# Mutating a minibinder against a bacterial immunity protein

The target is a bacterial Immunity protein 30 domain-containing protein.

Target sequence: MSKEFDIYYGEEEFKTVDGGIEDIQAVLMGEDIHAKERLLFYLDWYMDPYYNKDLSVIKEPLKELLQKIVITDNDTDIIEEAIHLLESYTDGPYAILETNKDNISKEFQHKIFYLLSDNI

Starting minibinder: GPNPELAVYKFYKGARRFIEGNPAAERLFLRFASIVLNGGLSPEEYMKLKVDAMRAIRKEYAKKLAEEAQ

In silico complex, binder last:
């Protein structure tokens, strides 16, 4: 019973986040799309306030990293999940997105505009 | 301890562009919110509920976009 419901807490993803922002960046800026997807899914758990984790050390570096993913990644599912995390768990301003908005694919321009226009 | 009110608010922030103008997606959000605010969820139960709700909401949004493109 418990094993069937433990798939949300992969040991590899836990170790990556426990290793800090440099380890997170190495995965999310890497070439292994499946590893990136799994880590972004884990981050949806990690950043969720339901669990009352202390994010004070990692939150701002992670916010910057997620913005870099949106402007540089080529995989639409990865970009969508990065936007989801920014929308859900962070607040503006989003300087990296604002400075580079012309480099964001047209597919995501509406989503980015929504994110940038109202973050109160 | 858990913070269900803030969790529901953050879920809404991440879902609002899928919900606005879409009654089916709104009902899915309200069901999610009702269950979470009622409490008593284990971490595993909460995570599954959140993932399932967001997938369902995004699916309703995709259906709306497909219908509007017709």

Every structure here, and every gain, loss or lack of change, was computed rather than measured.

1. With M47F and K59R, the starting design became a variant expected to be a stronger binder. In the binder's third helix, M47 had lain against the target's Y8 and W45, while F47 met F41 and W45. A flat, nonpolar ring plausibly suits those aromatic neighbors. Position 59 made no lasting target contact before or after, which points to M47F without proving it. The variant became the template, the running best for further mutations.

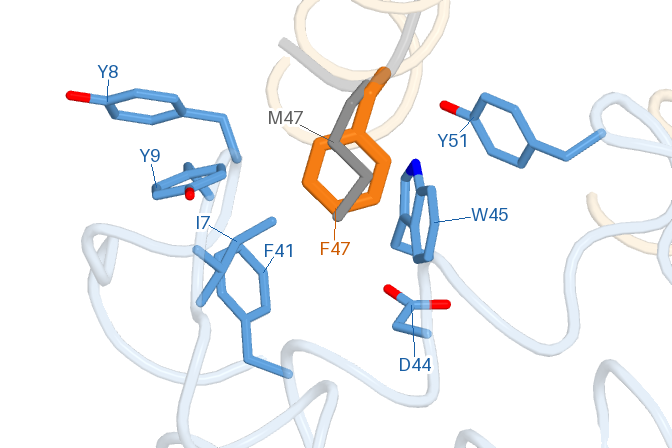
M47F near the target's Y8, F41 and W45, with the old side chain in gray, the new one in orange and target residues in blue. The close-ups each come from a single predicted structure, whose polar contacts are dashed; the discussion ignores those that don't recur across predictions.

2. K13I and F47W together brought a large predicted loss, and the variant could not be placed reliably on the target. K13, in the first helix, had formed a salt bridge with the target's D91 and a hydrogen bond to its T90 backbone. Isoleucine can do neither. Tryptophan may also have been too bulky beside the target's F41 and W45. The template stayed.

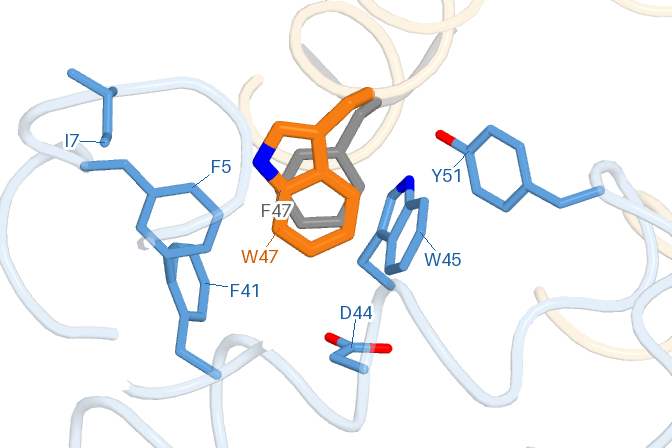
F47W with the target's F41, W45 and Y51.

3. G1D and P2V, in the binder's N-terminal loop, were expected to reduce affinity sharply and were dropped. G1 had only grazed the target's Y50 and N52, while P2 rested against Y50. No credible complex emerged. Glycine and proline both have unusual backbone preferences, so replacing them may have reshaped the loop, but these light contacts hardly explain so large an effect.

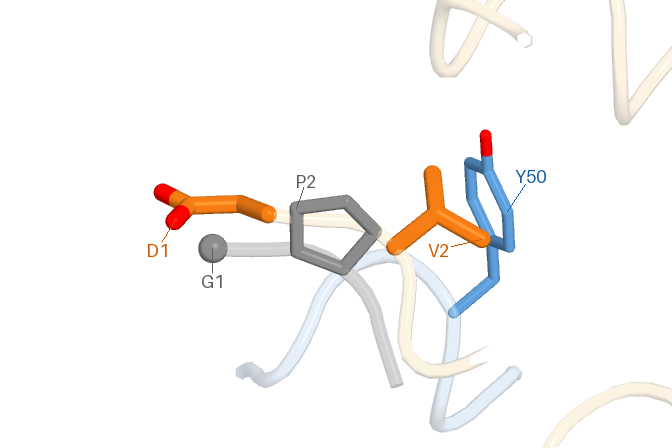
P2V and G1D near the target's Y50, overlaid on the template's pose.

4. The variant carrying R16Y and R58Q badly underperformed the template in silico. R16, in the first helix, had leaned on the target's Y114 and formed a salt bridge with D118. R58, in the third, had touched the target's M1. The new binding mode was uncertain, but tyrosine cannot supply a positive charge for D118, which offers one explanation. Both arginines were retained.

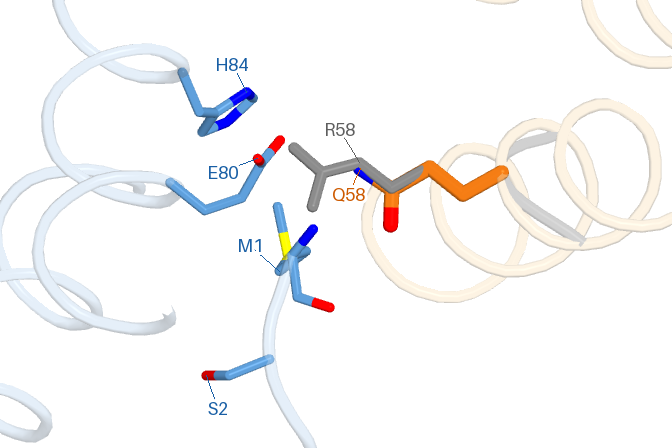
R58Q near the target's M1, E80 and H84, superposed on the template's pose.

5. Pairing K10E with Y46K gave what was expected to be a much weaker binder, with no dependable placement. The first helix's K10 had lain along the target's P49, S88 and Y89. The third helix's Y46 had hydrogen-bonded to the target's D48 while contacting Y50 and Y51. Lysine might pair with an aspartate, but it lacks the broad ring that sat against those tyrosines. Neither mutation was kept.

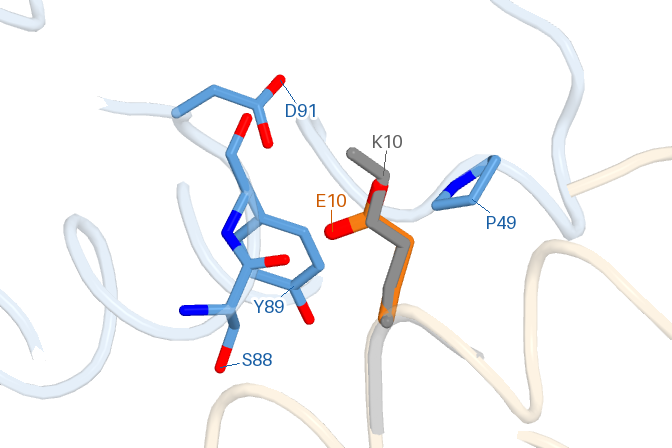
K10E beside the target's P49, S88, Y89 and D91, shown in the template's pose.

6. A steep predicted loss followed R16W and Y46R, leaving the template unchanged. The model found no convincing arrangement for the complex. Tryptophan offers a ring to the target's Y114 but no charge to D118, and arginine offers a charge to the target's D48 but no ring to Y50. Each original residue had combined polar and packing contacts, and each replacement may have served only half that role.

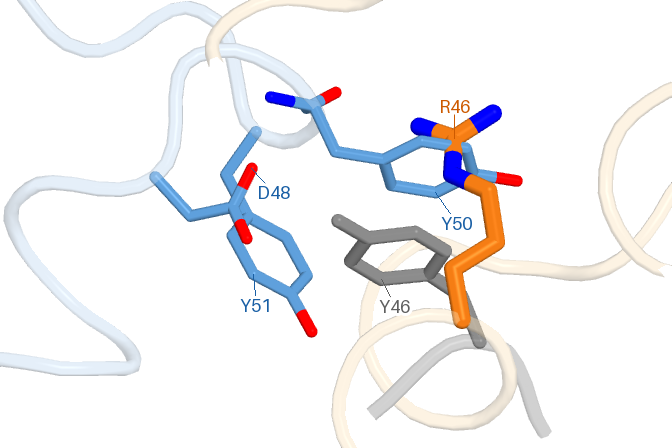
Y46R near the target's D48, Y50 and Y51, overlaid on the template's pose.

7. N3D and P43L yielded a variant that outperformed the template in silico. In the third helix, P43 had touched the target's Y51 and made a backbone hydrogen bond to it. L43 lost that bond but reached across W45, Y50 and Y51, a natural setting for a larger hydrophobic side chain. In the N-terminal loop, N3 had merely brushed the target, whereas D3 formed a backbone-to-backbone hydrogen bond with its P49. The binder's P4 and V36 also gained contact with the target's Y50. Either mutation could have helped, and both entered the template.

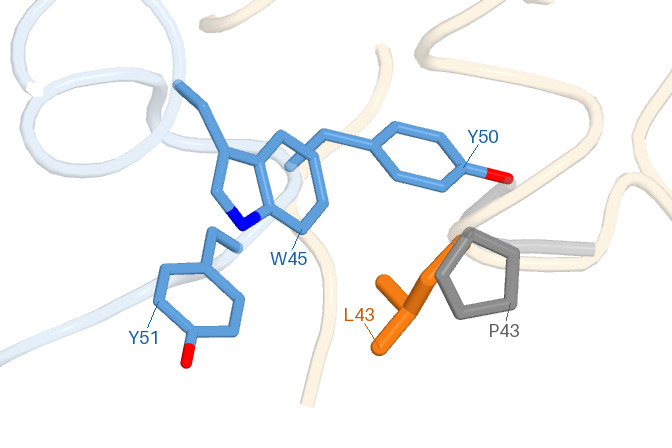
P43L among the target's W45, Y50 and Y51.

8. Introducing L41F and E44R was expected to reduce affinity greatly, and left the binder's position unresolved. L41, in the loop before the third helix, had hydrogen-bonded to the target's Y50 through its backbone, which phenylalanine could in principle also do. The binder's E44 had no persistent target contact. The old contacts therefore leave this result unexplained. The pair was discarded.

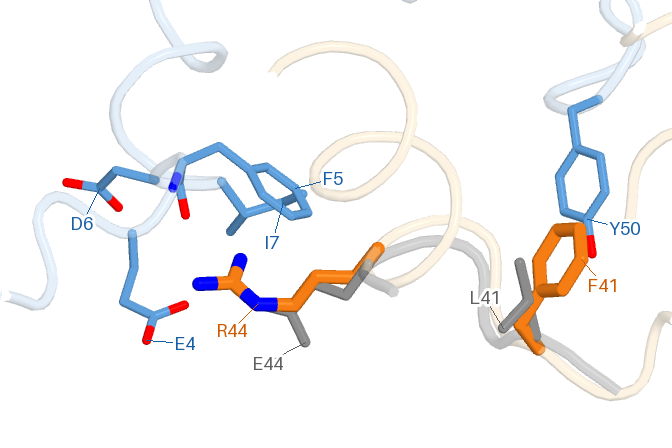
E44R and L41F with the target's E4, F5, D6 and Y50, superposed on the template's pose.

9. K10E combined with F47H fell far short of the template in silico and was set aside. E10 still touched the target's P49 and Y89. H47 kept the contacts with the target's F41 and W45, added F5 and hydrogen-bonded to Y9. However, the binder's D3 lost its backbone bond to P49. Placing a polar ring in an aromatic patch, or an acid near the target's D91, may have cost more than the new contacts returned.

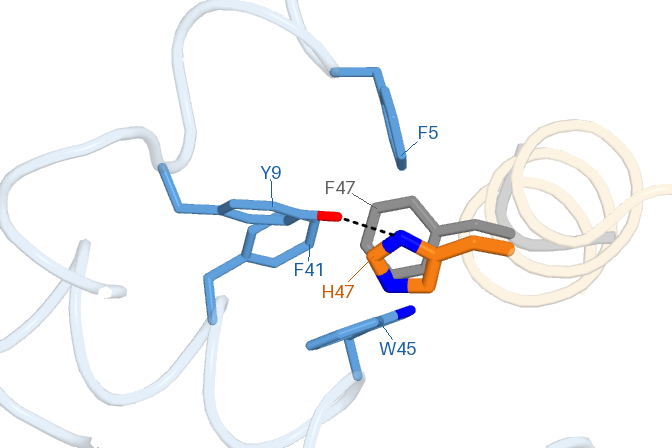
F47H among the target's F5, Y9, F41 and W45.

10. For L6V with R16L, the prediction was a large loss and no trustworthy complex. L6, in the first helix, had rested on the target's P49, and valine is less comfortable in a helix. Leucine at 16 could offer nonpolar surface to the target's Y114 but no salt bridge to D118. As with tyrosine and tryptophan there, the missing charge is a plausible cause. The template stood.

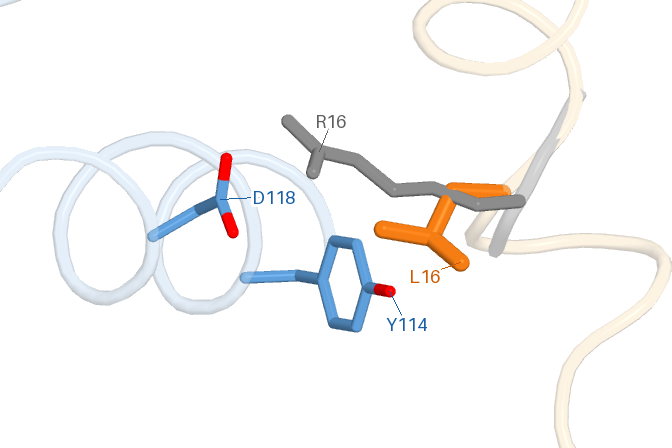
R16L beside the target's Y114 and D118, shown in the template's pose.

11. L6Y plus K50L was expected to make a far weaker binder, and no clear binding mode was found. From the third helix, K50 had formed salt bridges with the target's D44 and D48, along with hydrogen bonds to the D44 backbone and Y89. Leucine can replace none of these, making it the likelier culprit, although tyrosine at 6 may also have crowded the target's P49. Neither was carried forward.

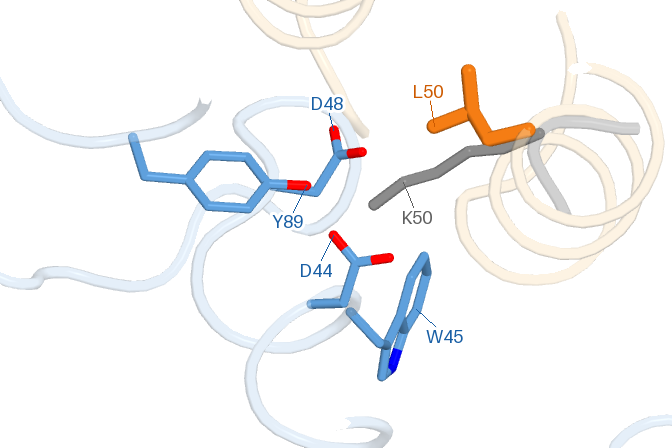
K50L near the target's D44, W45, D48 and Y89, overlaid on the template's pose.

12. With D3I and L43M, the variant underperformed heavily in silico and was not kept. Its placement was unreliable. D3 had made a backbone bond to the target's P49, and L43 had nestled against the target's W45, Y50 and Y51. Methionine is a fairly conservative substitute, so the contacts give no obvious answer. Aspartate often stabilizes the start of a helix, a role isoleucine may have failed to fill.

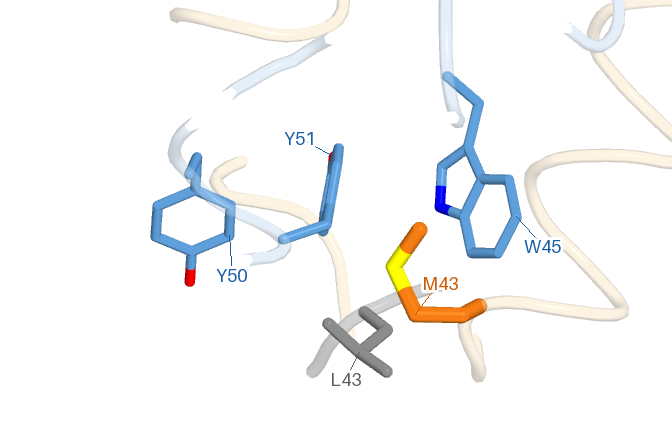
L43M with the target's W45, Y50 and Y51.

13. R17Q and V51I produced a large predicted loss. R17, in the first helix, had formed salt bridges with the target's E80 and E87 and lain against K111 and Y114. Q17 only skimmed that surface. In the third helix, I51 kept valine's contact with the target's F41 and added Y8, while the binder's R58 lost a hydrogen bond to the target's H84. The lost salt bridges probably outweighed both the extra packing and any relief from repulsion by K111. The template was retained.

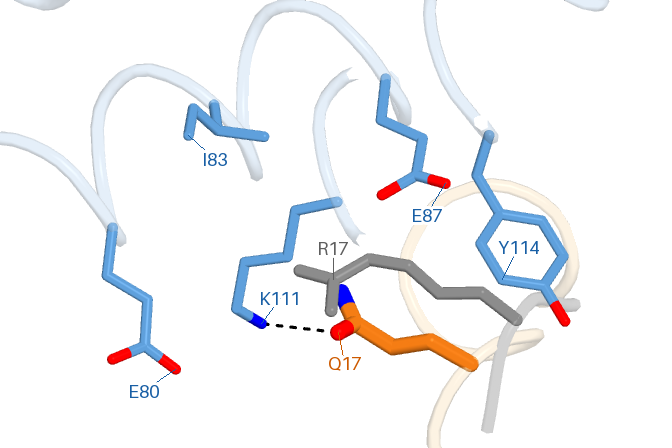
R17Q near the target's E80, E87, K111 and Y114.

14. The combination of L6M and R16A was expected to lower affinity substantially. M6 touched the target's P49 just as leucine had, but A16 lost both the contact with the target's Y114 and the salt bridge to D118. This points toward R16A and agrees with the other replacements of that arginine, though each came with a second mutation. The template did not change.

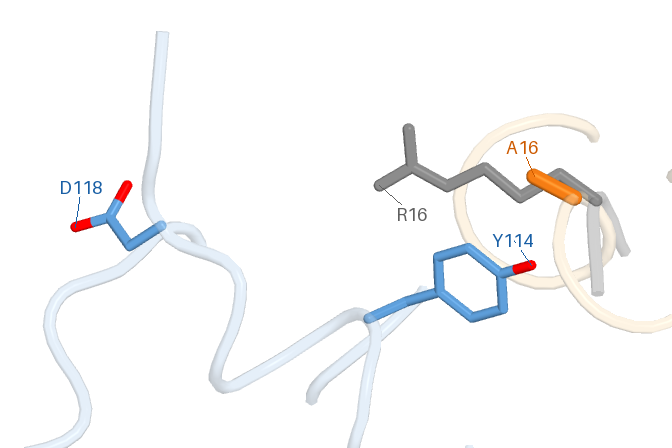
R16A opposite the target's Y114 and D118.

15. Mutations F47Q and V51M gave a variant expected to be a weaker binder, so the template remained. Q47 hydrogen-bonded to the target's Y9 but gave up phenylalanine's contacts with F41 and W45. M51 lost valine's contact with F41 and only brushed Y8. As with histidine at 47, a bond to Y9 did not come with a gain, suggesting that this patch favors well-fitted nonpolar side chains.

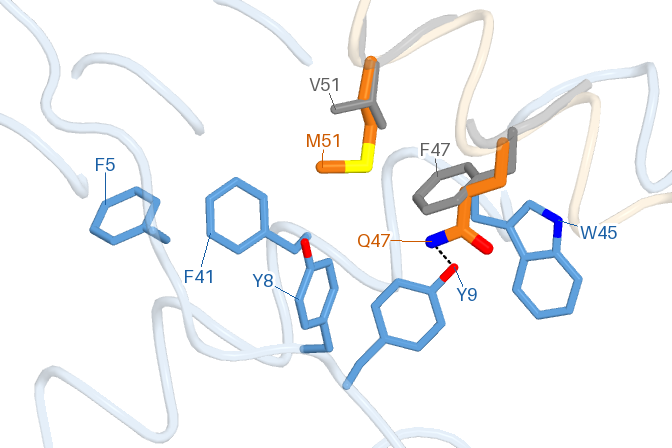
F47Q and V51M with the target's Y8, Y9, F41 and W45.

16. L6A together with K10A was expected to enhance affinity. Though smaller, A6 still touched the target's P49, and A10 still touched P49 and Y89. The change also removed a positive charge close to the target's K59. Glutamate at 10 had removed it too, without a gain, so small size and alanine's preference for helices may matter as well. Farther along, the binder's K13 shifted its packing from the target's E87 to S88, and the binder's E20 settled against Y114. The two alanines, never tested separately, joined the template.

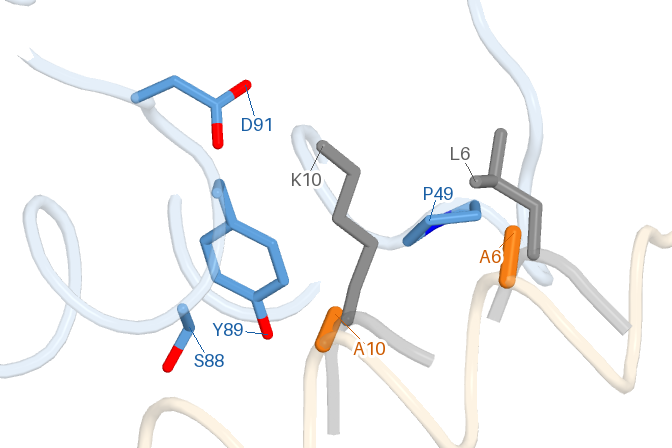
K10A and L6A near the target's P49, S88 and Y89.

17. A large predicted loss came with K50T and R58H, and the complex was poorly defined. Threonine is short and uncharged, so it could hardly reproduce K50's links to the target's D44, D48 and Y89. R58 had formed a salt bridge with the target's E81 and a hydrogen bond to H84, which the shorter, mostly neutral histidine is unlikely to match. Both mutations were rejected.

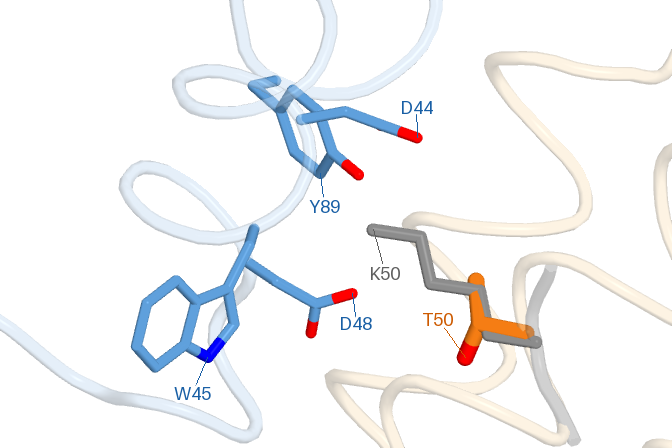
K50T near the target's D44, D48 and Y89, superposed on the template's pose.

18. Y46I alongside R58S underperformed by a wide margin in silico, with no reliable placement. Isoleucine lacks both the hydroxyl that bonded to the target's D48 and the ring that met Y50. Serine lacks the reach and charge to pair with the target's E81. Either loss could account for the result, and the template was kept.

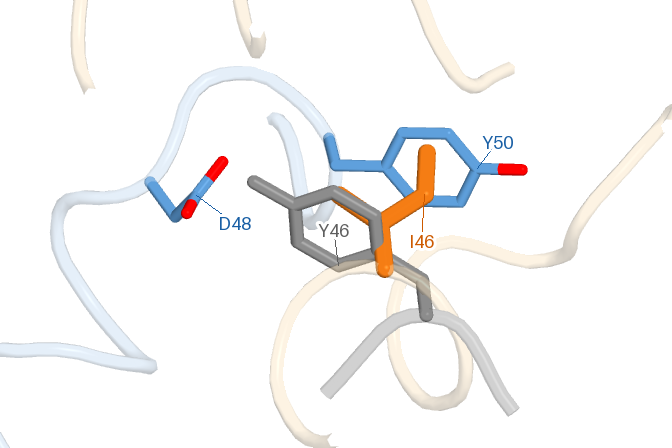
Y46I beside the target's D48 and Y50, shown in the template's pose.

The best design overall was variant 16, carrying N3D, L6A, K10A, P43L, M47F and K59R. It had a confidently modelled interface and was expected to be a much stronger binder than the starting design.

Final sequence: GPDPEAAVYAFYKGARRFIEGNPAAERLFLRFASIVLNGGLSLEEYFKLKVDAMRAIRREYAKKLAEEAQ

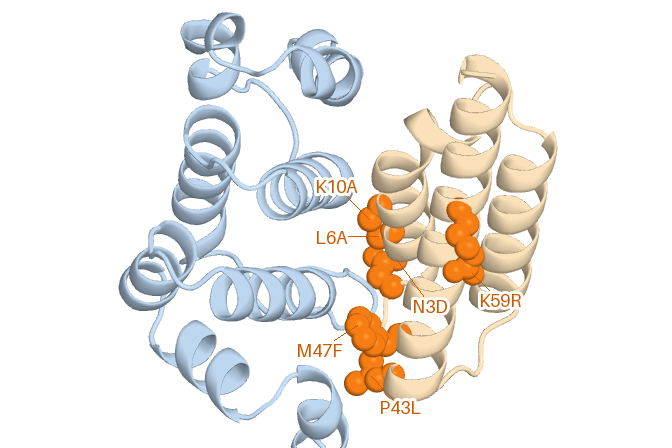
The final complex, with the target in pale blue, the binder in pale orange and side chains that differ from the start as orange spheres.

What does this target want from a binder? Mutations always came in pairs, so preferences at single positions remain inferences. The predictions favor nonpolar side chains against the target's aromatic patch: the binder's L43 against F5, Y50 and Y51, F47 against Y9, F41 and W45, and V51 against F41. They also favor tyrosine at binder position 46, where it serves both D48 and Y50 of the target. Near the target's P49, alanines at 6 and 10 fared best, alongside an N-terminal G1, P2 and D3 that follow the target's loop.

At the target's acidic residues, the predictions favor long, positively charged side chains. The binder's K50 pairs with D44 and D48, K13 with D91, R16 with D118, R17 with E80 and E87, and R58 with E81. Every variant that neutralized one of these suffered a large predicted loss. The predictions also argue against replacing Y46, putting glutamate at 10, or choosing a polar or bulkier residue at 47, even when it offers a new hydrogen bond.